The target is a DUF3052 domain-containing protein from Rhodospirillales: MVCAVIDPPAGFKHGLQASTASEPELILAFASDRASLGRVAARALDLYGVGGRLWFAYPKKTGPVRSDLDRDHGWEPLTQAGLLPVTQVALDNTWSALRFRLREEVPTLTRKV

The starting binder is a nanobody, numbered sequentially along its chain: QVQLQESGGGLVQPGGSLRLSCAASGDISSFYFLGWYRQSPGKQRELVATITKGGYAYHVYSVKGRFTISRENAKNAWYLQMNSLKPEDTGVYYCHAYKGPEGSSWGQGTQVTVSS

The predicted pose of the binder on its target:
């Protein structure tokens, strides 16, 4: 599996091996706050291929790192690029990750009318 | 603050084409996202297309295949080529540049009217 890990925190240990290949099958991008998210998202999207798996790691509210990102807020750079959050997992005591997918790749949602 | 000015709007018949341009007063190479939005009569402003610093482009489904966003960093400009225009595309089109929560800019808007 070809993976890219963007801006991981120093000493972060993970089972993924980073690659310099273009169009990775999995991207894990770290954003510590809303100010950094735009840069990290743009870099991740420049590598992103249709059908790839795109994850953004952000600090847990219960962890030691303060952030203005959380599960529900600050993700405008991604939603404005046509992506929707679809899954959340915990990575460790400090980091959670959200997976994003293109709108056209997500099953039809119930619309409010 | 970088200032943005749209041009290229106007009146066009259905099936016609227009090319919108956004001119920036400063360097755009550092902006993470450049975009086009539109506001149709009676509706909220909505995304049309966006392009990243490295060239990733997204077009909303209703315009995909008809509209193409592009950028020219050397000219501090980006564009929206609009082909096969429909009356539903009528609205005010705004360019947008994003550099972070405090680094976002909007243009003043240009009218596009698709009518016979």
């Amino acid at each position: 599996m070809v993976c890219a890990v963007i801006d991981p925190p120093a000493g972060f240990k993970h089972g993924l091996q980073a690659s310099t290949a273009s169009e990775p099958e999995l991207i894990l991008a770290f954003a510590s706050d809303r100010a950094s998210l735009g840069r990290v998202a743009a870099r991740a999207l420049d590598l992103y291929g249709v059908g790839g798996r795109l994850w953004f790691a952000y600090p847990k509210k219960t962890g030691p790192v303060r952030s203005d990102l959380d599960r529900d807020h600050g993700w405008e750079p991604l939603t404005q690029a046509g992506l929707l959050p679809v899954t959340q997992v915990a990575l460790d005591n400090t980091w959670s990750a959200l997976r994003f997918r293109l709108r056209e790749e997500v099953p039809t949602l119930t619309r409010k009318v | 603050q970088v200032q943005l000015q749209e041009s290229g709007g106007g009146l066009v018949q259905p099936g016609g084409s227009l090319r919108l341009s956004c001119a920036a007063s400063g360097d755009i190479s550092s902006f993470y996202f450049l975009g086009w939005y539109r506001q149709s009569p009676g509706k909220q402003r909505e995304l049309v297309a966006t392009i990243t610093k490295g060239g990733y482009a997204y077009h909303v489904y209703s315009v995909k295949g008809r509209f193409t966003i592009s950028r020219e960093n050397a000219k501090n400009a980006w564009y929206l080529q609009m082909n096969s225009l429909k009356p539903e595309d009528t609205g005010v089109y705004y360019c947008h540049a994003y550099k972070g929560p405090e680094g976002s800019s909007w243009g003043q808007g240009t009218q596009v009217t698709v009518s016979s």

None of these binders has been made or tested, so every structure and every effect on binding is a prediction.

Is binding to the target preserved in the Y58N, S104E variant? No, it is predicted to fall sharply. In the starting design, Tyr58 in CDR2 rests against the target's Ala81 and Gly82, while Ser104 in CDR3 makes no lasting contact. The variant cannot be placed reliably on the target. Losing the aromatic ring is a plausible cause, though this round cannot separate the two substitutions. The starting design remains our reference, the design to beat.

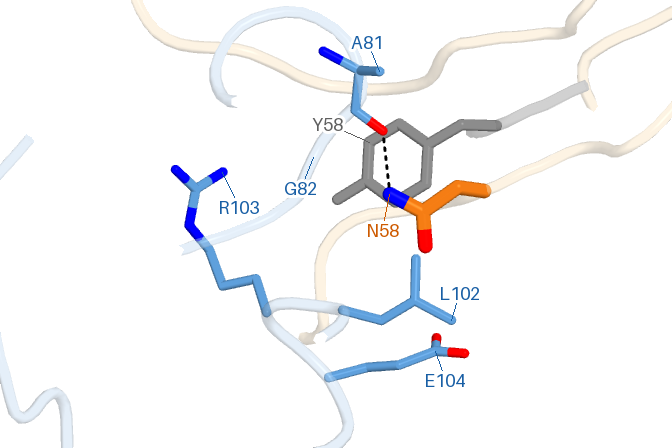
Y58N near target Ala81, Gly82 and Leu102, with the old side chain gray, the new one orange and target residues blue. In every panel, a dashed line is a polar contact in that particular model; the text follows the consensus of the predictions, so the two can differ.

What is the net effect of S104E alone? Essentially none is predicted, and the reference stays. The new glutamate only grazes the target's Gln80, and the binder's Phe33 loses contact with target Ala42. This points to Y58N as the likely source of the previous loss.

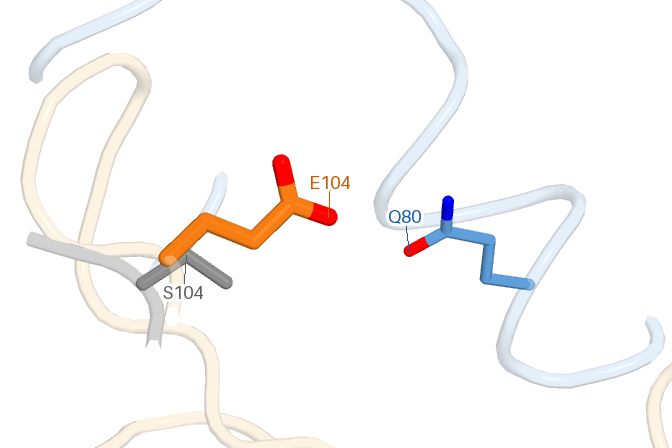
S104E beside target Gln80.

Can G55P with Y58I be regarded as beneficial? No, the pair is predicted to be highly detrimental, leaving no dependable binding arrangement. Gly55 in CDR2 only brushes the target's Asp46, but proline could distort the loop there. Isoleucine, though hydrophobic, may be a poor replacement for a flat ring against target Ala81 and Gly82.

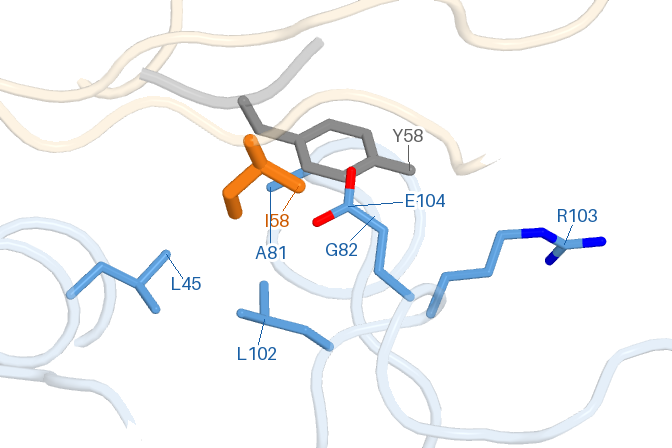
Y58I with target Leu45, Ala81, Gly82 and Leu102.

Does binding survive Y98R and E102S, both in CDR3? No, predicted binding is greatly reduced, and the variant finds no settled position. Tyr98 lies against the target's Pro77, whereas the binder's Glu102 has no regular partner. Aromatic rings pack well on proline, so a flexible, charged arginine is the likelier culprit.

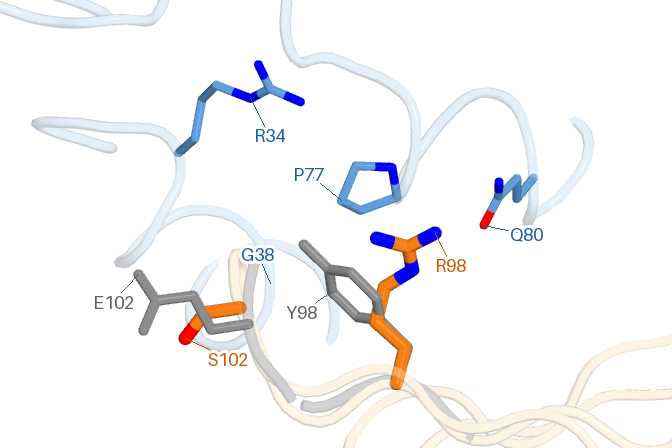
Y98R and E102S overlaid on the reference pose, near target Arg34, Pro77 and Gln80.

What is the net effect of combining Y58I with P101M? A large predicted loss, with no trustworthy model of the complex. The substitutions remove both the ring that covers target Ala81 and Gly82 and the CDR3 proline that meets target Arg34 and Ala35. Y58I has now fared badly with two different partners, which casts suspicion on it without isolating it.

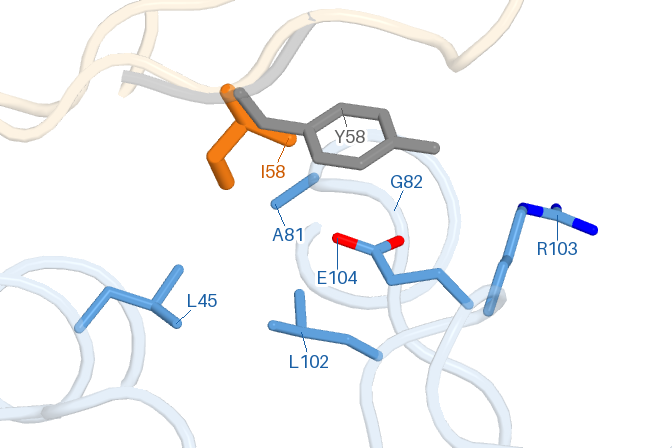
Y58I overlaid on the reference pose, near target Ala81, Gly82 and Leu102.

Are T50S and G54V, both in CDR2, good for engaging the target? No, they are computed to be very harmful, and the binder's placement becomes uncertain. Thr50 touches the target's Ala81, and the backbone of Gly54 hydrogen-bonds to the target's Asp46. Serine gives up a methyl group, while valine may strain a backbone shape that glycine adopts easily.

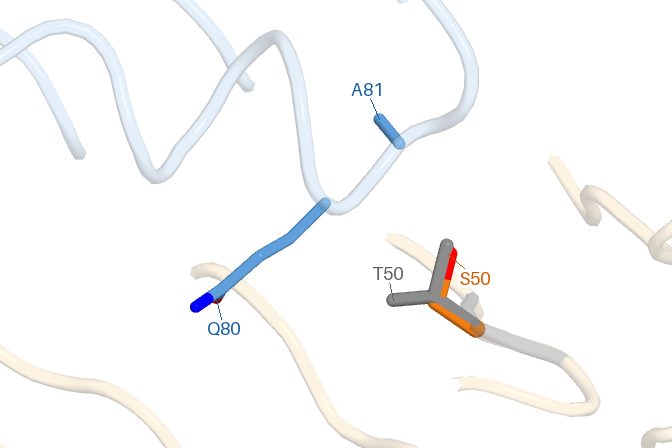
T50S overlaid on the reference pose, beside target Gln80 and Ala81.

Is binding preserved when G103N accompanies S104E? Preserved and improved, in the prediction, so both enter the reference. Neither glycine nor asparagine at this CDR3 position holds a contact with the target. The binder's Glu104 again just skims target Gln80, and its Phe33 loses contact with target Pro77. Since S104E alone is neutral, G103N appears to matter, by itself or in combination, but the contacts do not explain why.

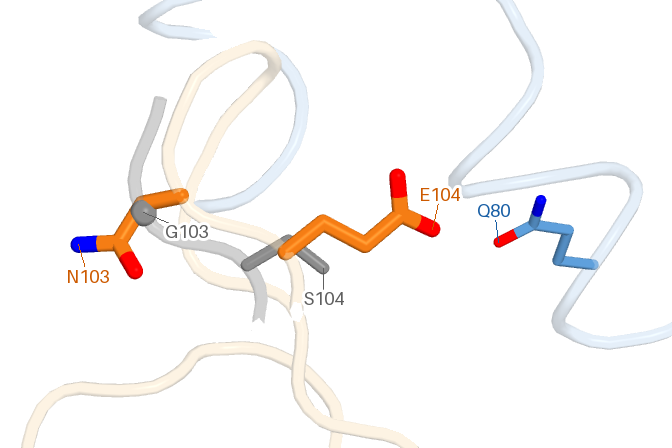
G103N and S104E with target Gln80.

What is the net effect of adding T50I to this reference? A loss in predicted binding, so it is not kept. Isoleucine meets the target's Ala81 just as threonine does, but the binder's Phe33 comes away from target Gly38 and Ala81. The larger side chain may disturb the packing next to it.

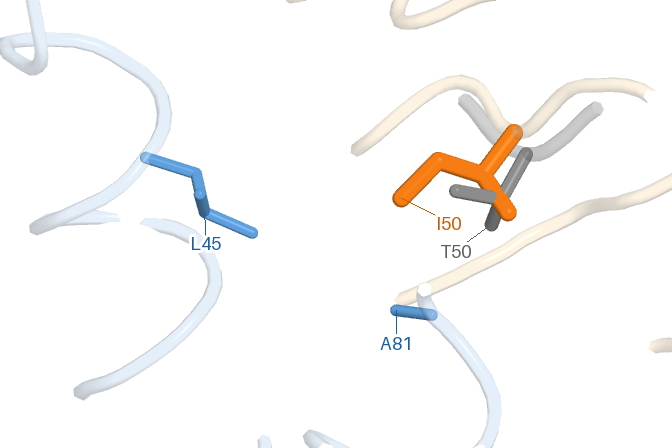
T50I with target Leu45 and Ala81.

Can Y56F with Y58H be counted as beneficial? Yes, the prediction improves, and both CDR2 substitutions are carried forward. Phe56 keeps tyrosine's contact with target Leu45 and adds target Tyr48, suggesting that a ring without a hydroxyl suits this patch. In the outgoing reference, Tyr58 spans the target's Ala81, Gly82, Leu102 and Glu104, hydrogen-bonding to that glutamate. The smaller His58 retains the Leu102 contact and the hydrogen bond, while the binder's Phe33 loses target Gly38. Unlike asparagine or isoleucine, histidine is both aromatic and polar, which may be why it is accommodated. Neither substitution can be credited separately.

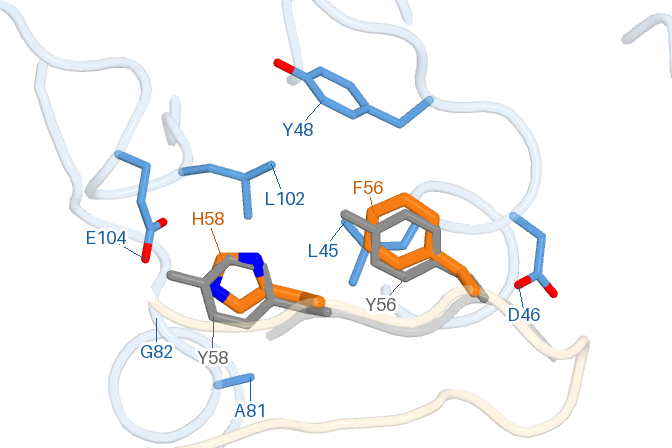
Y56F and Y58H with target Leu45, Tyr48, Leu102 and Glu104.

Does binding hold up in the T50N, T52A variant? No, it is predicted to weaken. Asn50 still reaches the target's Ala81. In CDR2, Thr52 sits against target Ala42 and Leu45 and hydrogen-bonds to Asp46, whereas alanine keeps only Leu45. The backbone bond from the binder's Gly54 to Asp46 also disappears. Binder residues Leu47, Phe56 and His58 gain contacts with target Gln80, Leu102 and Ala81 respectively, but these apparently cannot make up for releasing the aspartate.

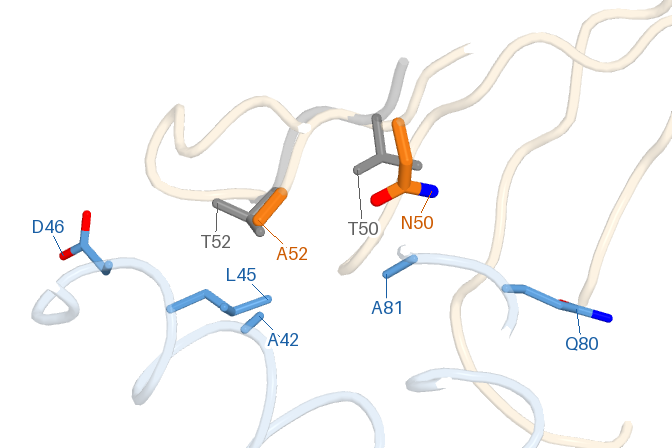
T50N and T52A with target Ala42, Leu45, Asp46 and Ala81.

Where do Y32N and P101Q leave binding, on balance? At a large predicted loss, with no credible docked arrangement. Tyr32 in CDR1 lies along the target's Gly38, Arg39 and Ala42, and Pro101 meets Arg34 and Ala35 on the same helical stretch. Polar amides probably cover this surface less well than the rings do, though either change could be responsible.

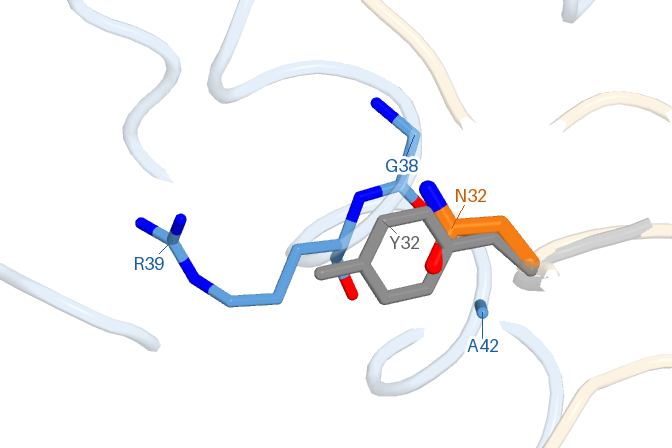
Y32N overlaid on the reference pose, with target Gly38, Arg39 and Ala42.

Do Y98E and P101E help the binder engage its target? No, they are expected to hurt badly, and the complex is no longer modelled with any certainty. A glutamate near the target's Arg34 might look attractive. But the original residues supply packing, against target Pro77, Arg34 and Ala35, and burying charges in their place is probably costly.

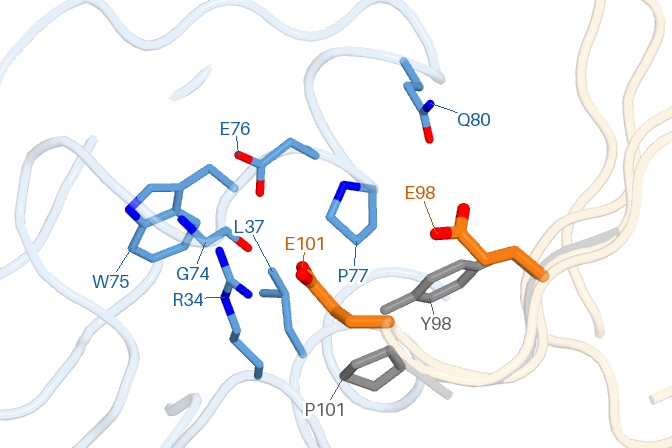
Y98E and P101E overlaid on the reference pose, near target Arg34, Glu76 and Pro77.

Is binding maintained with Y32R and G55R? No, it drops steeply in the prediction, and no clear binding mode emerges. Arg32 would put a positive charge where tyrosine leans on the target's Arg39. Arg55 could in principle pair with the target's Asp46, which glycine hardly reaches, but it also sacrifices glycine's backbone freedom.

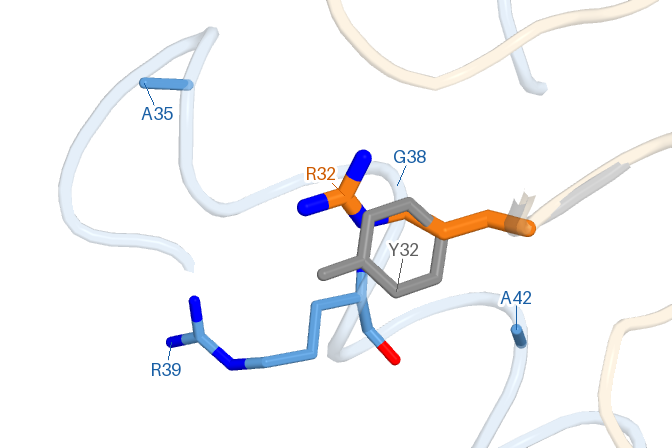
Y32R overlaid on the reference pose, with target Gly38, Arg39 and Ala42.

What is the overall effect of T50V with T52M? A large loss in computed binding, without a reliable placement. Valine is close to threonine in size and might still fit against target Ala81. Methionine seems the greater disruption, since it is longer than Thr52 and has no hydroxyl to offer target Asp46, but the two are not tested apart.

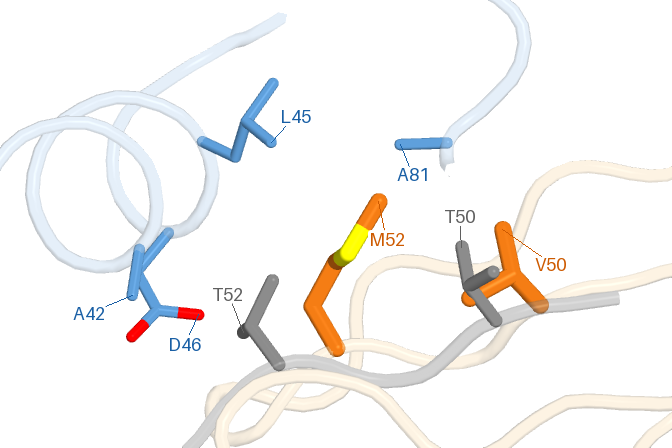
T50V and T52M with target Ala42, Leu45, Asp46 and Ala81.

Can T50I be regarded as beneficial on the present reference? Yes, it is now predicted to strengthen binding, and it is adopted. Both threonine and isoleucine contact the target's Ala81, so the contacts do not account for the reversal. What differs from the earlier attempt is that the binder carries Phe56 and His58, which may leave room for a larger hydrophobic neighbour. The value of a substitution can depend on the sequence around it.

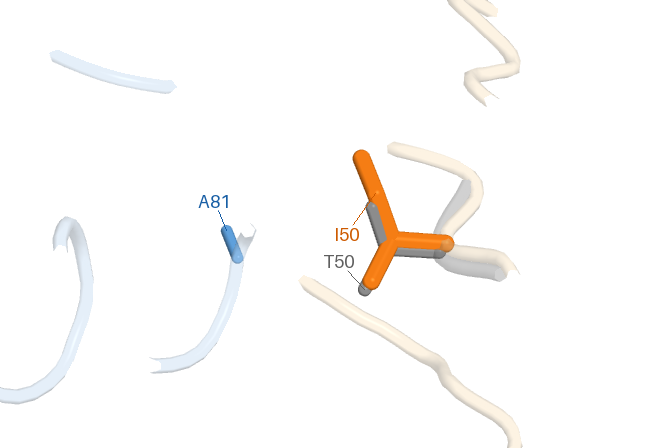
T50I beside target Ala81.

Is binding preserved with Y98V and P101E? No, it is predicted to be much weaker, and the variant has no convincing fit. Valine is hydrophobic but may be too short to replace tyrosine against target Pro77. Glutamate again removes the rigid proline beside target Arg34 and Ala35, so the blame cannot be assigned.

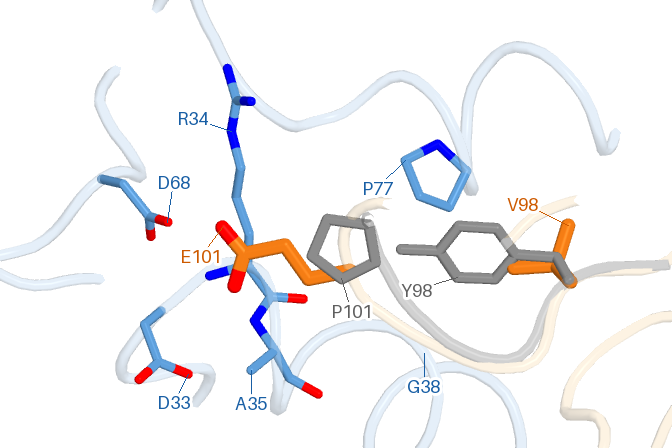
Y98V and P101E overlaid on the reference pose, near target Arg34, Ala35 and Pro77.

What is the net result of F33G with F56L? A heavy predicted loss, leaving the binder's position unresolved. Phe33 in CDR1 covers the target's Ala41 and Leu45, and Phe56 covers its Leu45 and Tyr48. Deleting one ring and exchanging the other for leucine probably strips away much of the hydrophobic packing around Leu45.

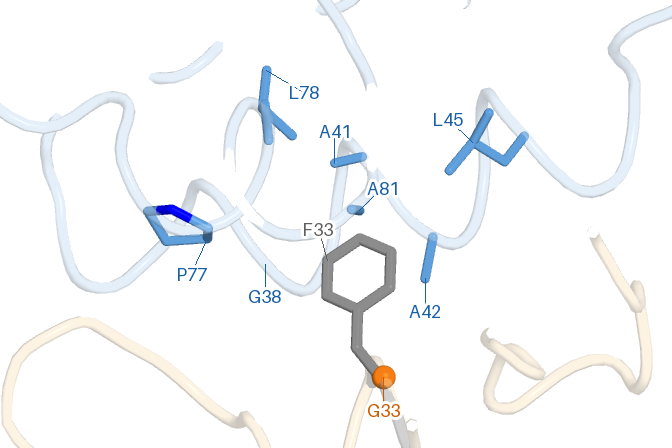
F33G overlaid on the reference pose, with target Ala41, Leu45 and Pro77.

Is Y98F beneficial for engaging the target? No, it is predicted to be detrimental, and the tyrosine stays. Either ring rests on the target's Pro77, so the contacts offer no explanation. Only the hydroxyl is missing, which suggests that it contributes even without a steady hydrogen bond to the target.

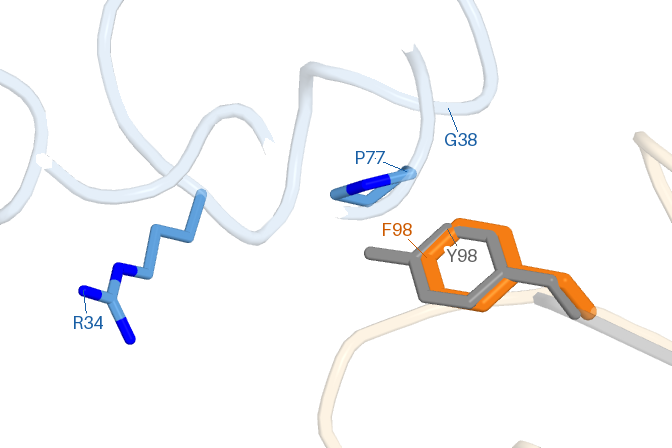
Y98F with target Arg34, Gly38 and Pro77.

The best design overall carries T50I, Y56F, Y58H, G103N and S104E. Its interface is modelled with confidence, and it is predicted to bind far better than the starting nanobody.

Its sequence is: QVQLQESGGGLVQPGGSLRLSCAASGDISSFYFLGWYRQSPGKQRELVAIITKGGFAHHVYSVKGRFTISRENAKNAWYLQMNSLKPEDTGVYYCHAYKGPENESWGQGTQVTVSS

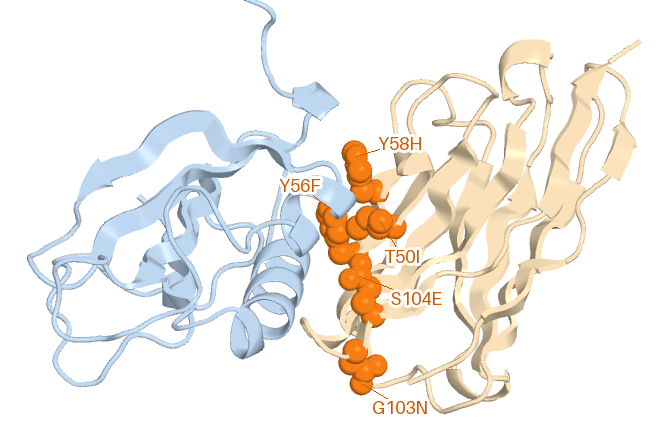
The whole final complex, with the target pale blue, the binder pale orange and side chains that differ from the start as orange spheres.

So what does this target want from a binder? The predictions favor rings laid over its helical surface: Tyr32 on target Gly38, Arg39 and Ala42, Phe33 and Phe56 around target Leu45, Tyr98 on target Pro77, and Pro101 on target Arg34 and Ala35. Most of that evidence comes from paired substitutions, although the preference for tyrosine over phenylalanine at binder position 98 is seen in isolation.

They also favor hydrogen-bonding partners for the target's acidic residues, with a small Thr52 for Asp46 and a polar ring such as His58 for Glu104. The nanobody's framework adds support, with Tyr37 at target Gln80, Leu47 at target Ala81, and Val60 and Tyr61 at target Glu104. Isoleucine at binder position 50 is favored only once Phe56 and His58 are present, and the binder's Asn103 and Glu104 are favored together despite making almost no contact.

The predictions argue against designs that trade the interface rings for small, aliphatic or charged side chains, or that give up the hydroxyl of Thr52. They also counsel caution with the binder's Gly54 and Gly55, since every variant replacing one fares much worse, though always alongside another substitution.